# A helical minibinder on the streptococcal arginine repressor

The starting design was a two-helix minibinder set against the arginine repressor of *Streptococcus*. All structures and outcomes here were computed, and none was measured.

Target: MMKKKERLEVIKELVTTEAIESQQELLDLLDERGMHLTQATISRDMNEIGIIKVPSGSGHYIYGFSKEVEMPAKPDVVKKKPSPILTVSQPIFGEVFFLSVDVIPGNSRVLKTRLKNRFTSDLLGIIADDDSLLVLVREEKVAEQVQKTLTEWMFMES

Starting binder: MTEEEREAIRRDYERKFNRAERAGNKLLRQMHAEGKPEAEIMAVLDRRNEMLAYLLAEYEEALQ

The binder's first helix ran from target T38, Q39 and A40, past S22 and Q23, to the loop at G59 and H60. Its second helix crossed target Y61 and K53 and ended beside S43 and R44. A target loop running from K80 to L86 lay along the binder's side.

## The second helix at target R44 and K53

Once E60Q was introduced in the first round, the predicted interaction stayed about the same. Binder E60 had formed a salt bridge with target R44, which the neutral glutamine only grazed. That charge pair seemed dispensable, but the starting design was retained.

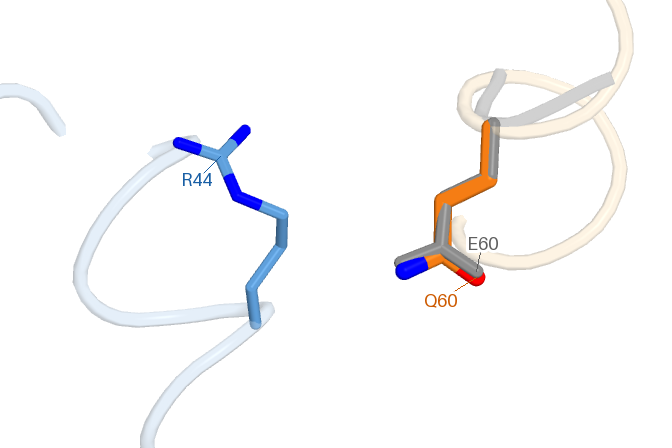
E60Q beside target R44, with the old binder overlaid on the new pose, the old side chain gray, the new one orange and the target's residues blue. Only one of the repeated predictions is pictured each time, with dashes for its possible hydrogen bonds; the text goes by what most predictions agree on, which may be fewer bonds.

L45F was predicted to lower affinity sharply. The leucine had rested against target K53, and with phenylalanine the binder could not be placed reliably. The rigid ring may have been too bulky for this site.

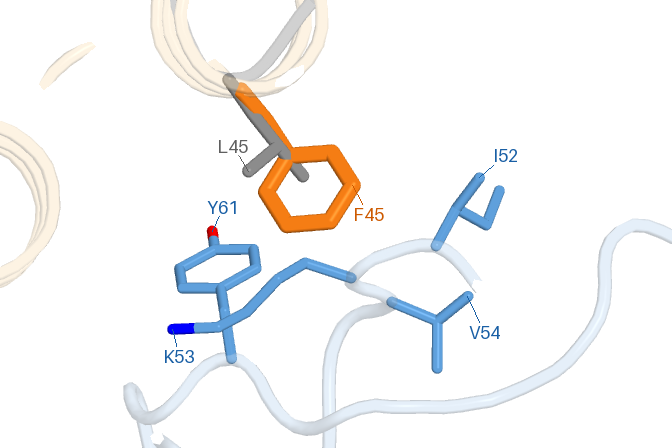
L45F, overlaid on the earlier design's pose, near target I52, K53, V54 and Y61.

## The first helix from target T38 to Y63

Given R10E, the model expected improved binding, and this became the best design so far. Both side chains lay against target T38. Elsewhere, binder K26 gained a hydrogen bond to target T113, and binder M51 left target K81. The reversed charge may have suited the basic target, though the local contacts did not explain the gain.

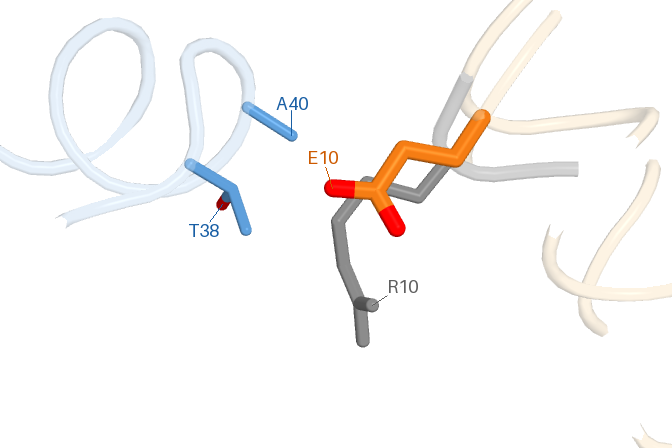
R10E near target T38 and A40.

With E21P and L45A made together, binding was predicted to be far poorer, and no dependable pose emerged. Binder E21 had touched target S22 and hydrogen-bonded to target Y63 and the Q23 backbone. Proline cannot make those side-chain bonds and strains a helix, while alanine offers target K53 less surface than leucine. Either could have been responsible.

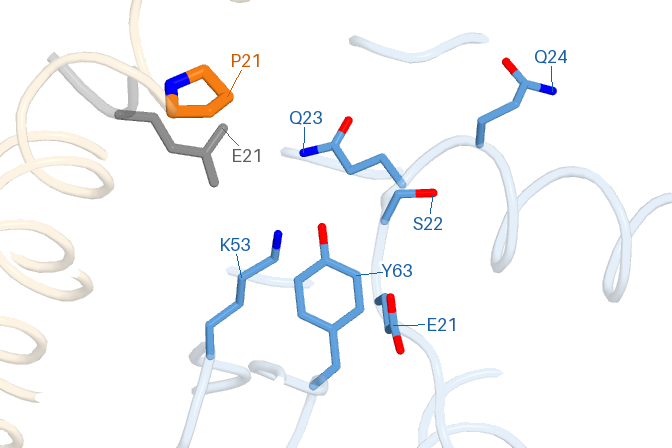
E21P near target E21, S22, Q23, Q24, K53 and Y63.

E21K alone was strongly unfavorable for predicted binding, again leaving the placement uncertain. Unlike a carboxylate, lysine's charged tip cannot accept hydrogen bonds from a backbone amide or a tyrosine, and it may also have been repelled by target K53.

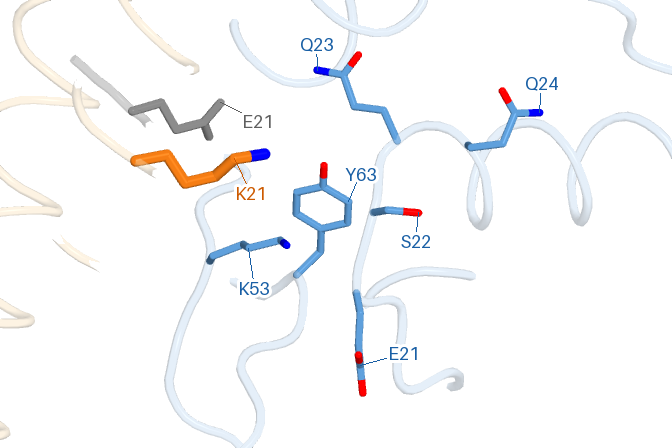
E21K near target S22, Q23, K53 and Y63.

Once E14K and E21D were introduced, the modelled interaction weakened. Binder E14 had leaned on target Q39, whereas the lysine just brushed it and Q24. The aspartate kept its charge but only skimmed target S22, Q23, K53 and Y63. It was probably too short for glutamate's hydrogen bonds, although the lysine may have shared the blame.

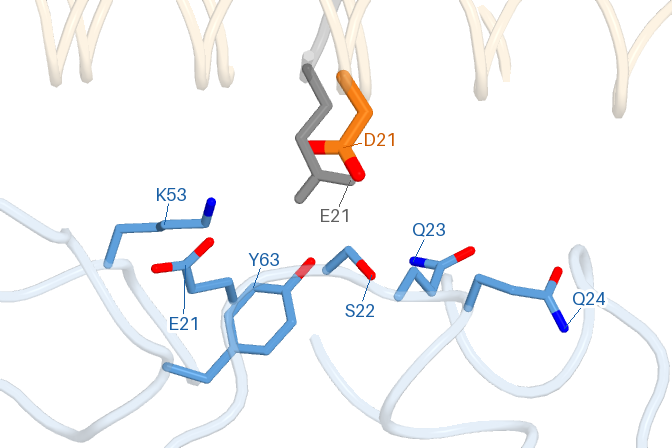
E21D near target S22, Q23, K53 and Y63.

## The edge at target L86 and the central contacts

L27Q was predicted to enhance affinity greatly and became the best design so far, joining R10E. The leucine had touched target L86, while the glutamine settled against T87, a plausibly better match for a polar group. Binder R19 now reached target L86, binder E21 sat closer against target Y63, and binder E10 moved from target T38 to A40. Binder Y13 left target A40 and the K26 hydrogen bond disappeared, so the gain may have reflected a broader reseating.

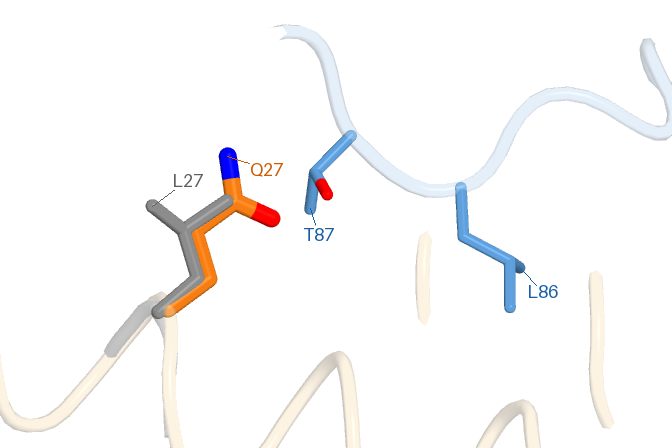
L27Q beside target L86 and T87, with the old binder overlaid on the new pose.

Given Y13N and N49E, the model expected greatly diminished binding. Binder Y13 had lain against target S43 and hydrogen-bonded to it, but the small asparagine merely grazed target Q39 and A40. Binder N49 had touched target K53 and bonded to its backbone, whereas glutamate held no lasting contact. The pose shifted, and the two effects could not be separated.

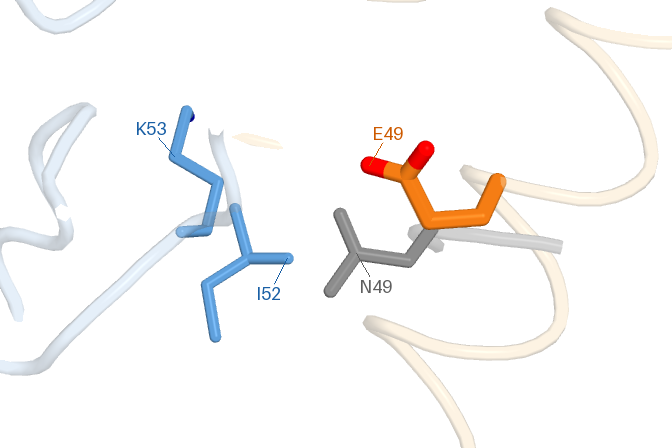
N49E near target I52 and K53.

With E21L, predicted binding was far poorer and the binder found no reliable position. Leucine is close to glutamate in size but cannot bond to target Y63 or the Q23 backbone, suggesting that filling the space was not enough.

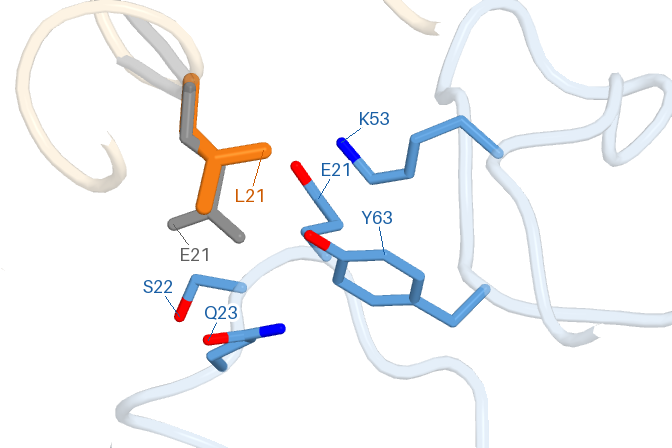
E21L, overlaid on the earlier design's pose, near target S22, Q23, K53 and Y63.

## Around target Y61 and the helix bearing A40

H32E was about neutral for predicted binding and was not kept. Like the histidine, the glutamate touched target G59, and it also reached and hydrogen-bonded to Y61. A bond at this edge may gain little over one to water.

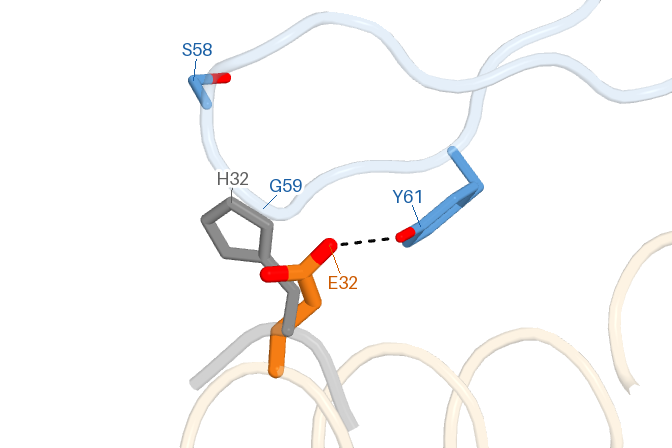
H32E near target S58, G59 and Y61.

Once M51L and Y59R were introduced, the computed interaction weakened greatly. Leucine preserved methionine's contact with target P82. Arginine, however, gave up the tyrosine's contact with target A40 and brought positive charge close to target R44, while binder Y13 lost hold of target S43. Repulsion seemed the likelier cause, though neither replacement was tried alone.

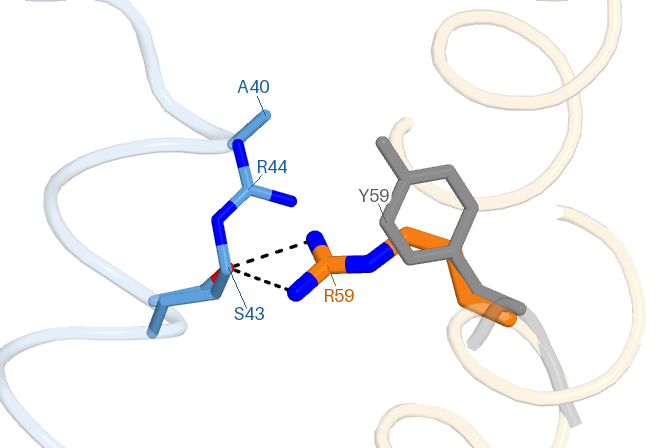
Y59R near target A40, S43 and R44.

The pair Y13N and L56Y was predicted to lower affinity severely. The asparagine lost Y13's contact with target S43, while the new tyrosine met target S43, R44 and N47 as leucine had. Several binder contacts with target L86 also vanished. Y13N had now appeared in two poor variants, hinting that the ring mattered, but crowding at position 56 remained possible.

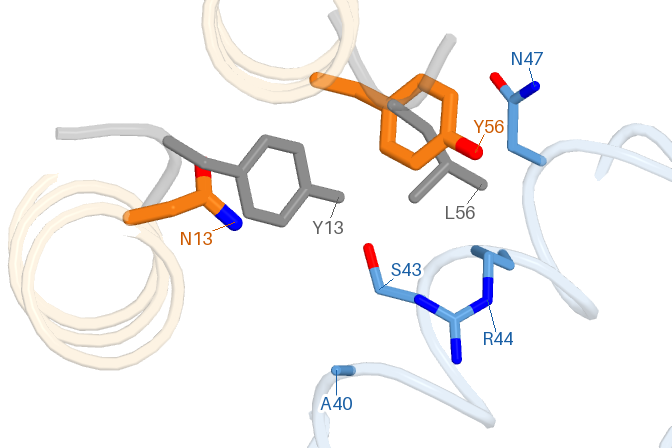
L56Y and Y13N near target A40, S43, R44 and N47.

Given E58M, the model expected essentially unaltered binding, and the replacement was set aside. Neither side chain engaged the target consistently. New hydrogen bonds from binder E10 to target T38 and from binder Y59 to target R44 brought no evident benefit.

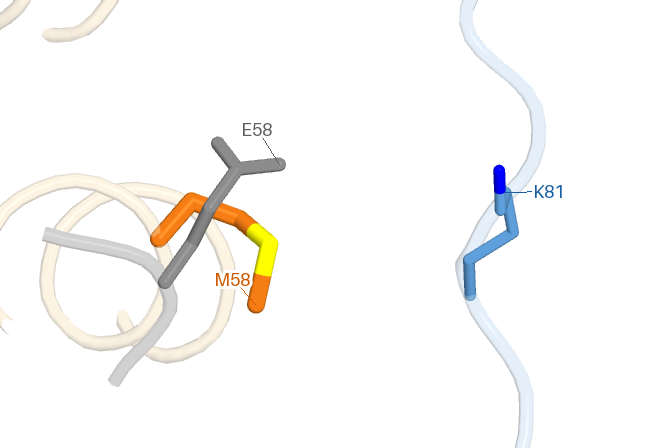
E58M near target K81.

With I41D, binding was predicted to be poorer. Isoleucine had rested on target Y61, and aspartate kept that contact and added a hydrogen bond. Contacts around binder E10 and Y13 rearranged, and binder R19 left target L86. The new bond probably did not repay the cost of putting a charge in place of a hydrophobic group.

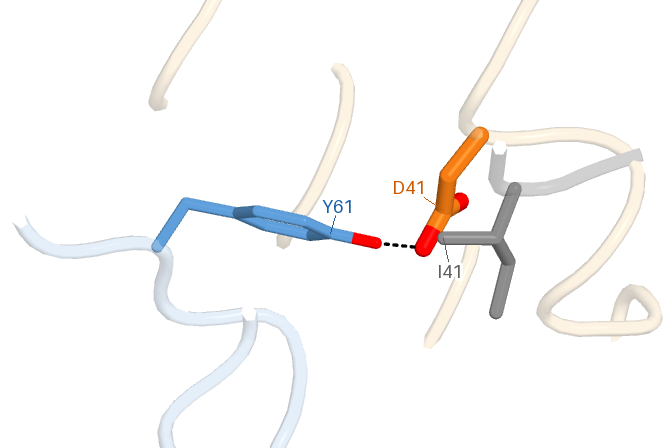
I41D beside target Y61.

## Target L86 and the surface around S43

R19V was roughly neutral in the prediction and was not adopted. The long arginine had reached target L86, which valine scarcely did, so this contact apparently contributed little.

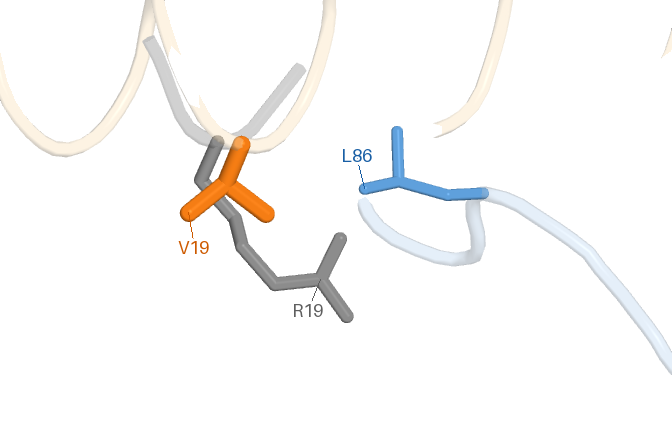
R19V beside target L86.

Once L56R was introduced, the predicted interaction became much weaker, with no trustworthy pose. Leucine had nestled against target S43, R44 and N47. Arginine would put a longer, positively charged side chain beside R44, probably causing both crowding and repulsion.

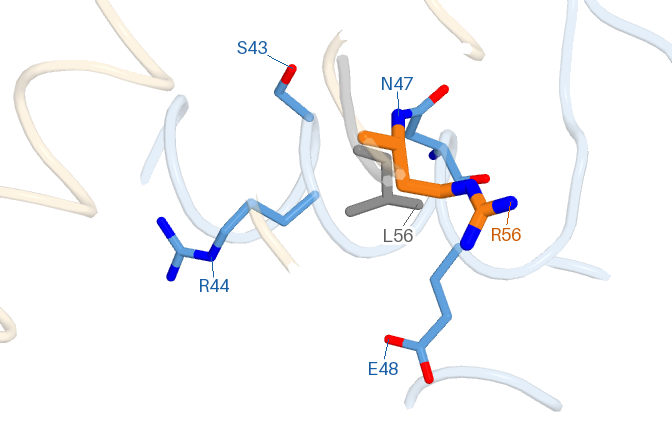
L56R near target S43, R44, N47 and E48.

Y13F with D46R was predicted to enhance affinity, and both were carried forward. Phenylalanine gave up the hydrogen bond to target S43 but lay against both S43 and A40. Binder D46 had held no lasting contact, and arginine only brushed target E70. Binder L45 also gained target V69, while binder N49 and A53 reached target P72. The hydroxyl at position 13 thus seemed unnecessary, but neither replacement could be credited alone.

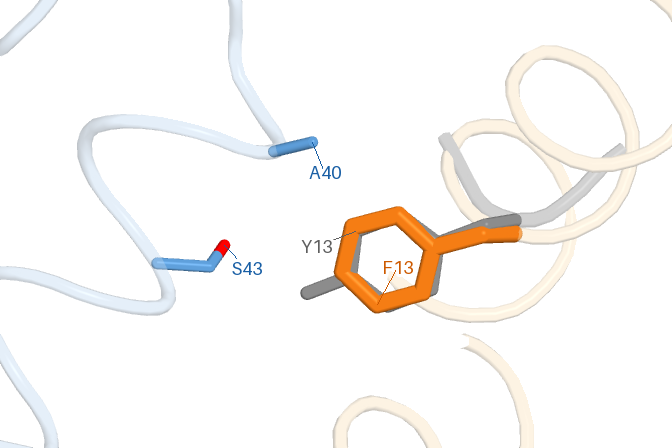
Y13F near target A40 and S43.

## The assembled interface

The best design overall carried R10E, Y13F, L27Q and D46R. It had a confidently modelled interface and was predicted to bind far better than the start.

Final binder: MTEEEREAIERDFERKFNRAERAGNKQLRQMHAEGKPEAEIMAVLRRRNEMLAYLLAEYEEALQ

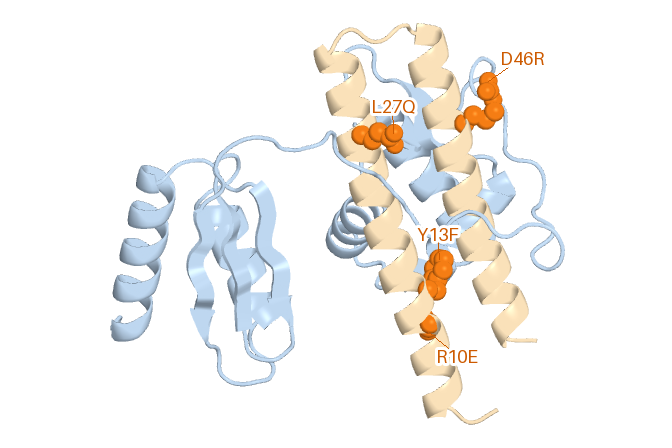
The final complex, with the target pale blue, the binder pale orange and the side chains that differ from the start shown as orange spheres.

The predictions favor glutamate at binder position 21, with the reach and chemistry to accept hydrogen bonds from target Y63 and the Q23 backbone. They favor aliphatic side chains on the second helix: I41 on target Y61, L45 against target K53, and L56 against target S43, R44 and N47. Glutamine is preferred to leucine at binder position 27, beside target T87, and glutamate to arginine at position 10.

Less certainly, because the evidence came from paired replacements, they favor aromatic rings at binder positions 13 and 59 near target A40, asparagine at 49 for the target K53 backbone, and arginine at 46. Binder positions 19, 32, 58 and 60 tolerated the replacements tried. The predictions argue against positive charge facing target R44, a bulky ring at binder position 45, an acid at 41, and losing the carboxylate at 21.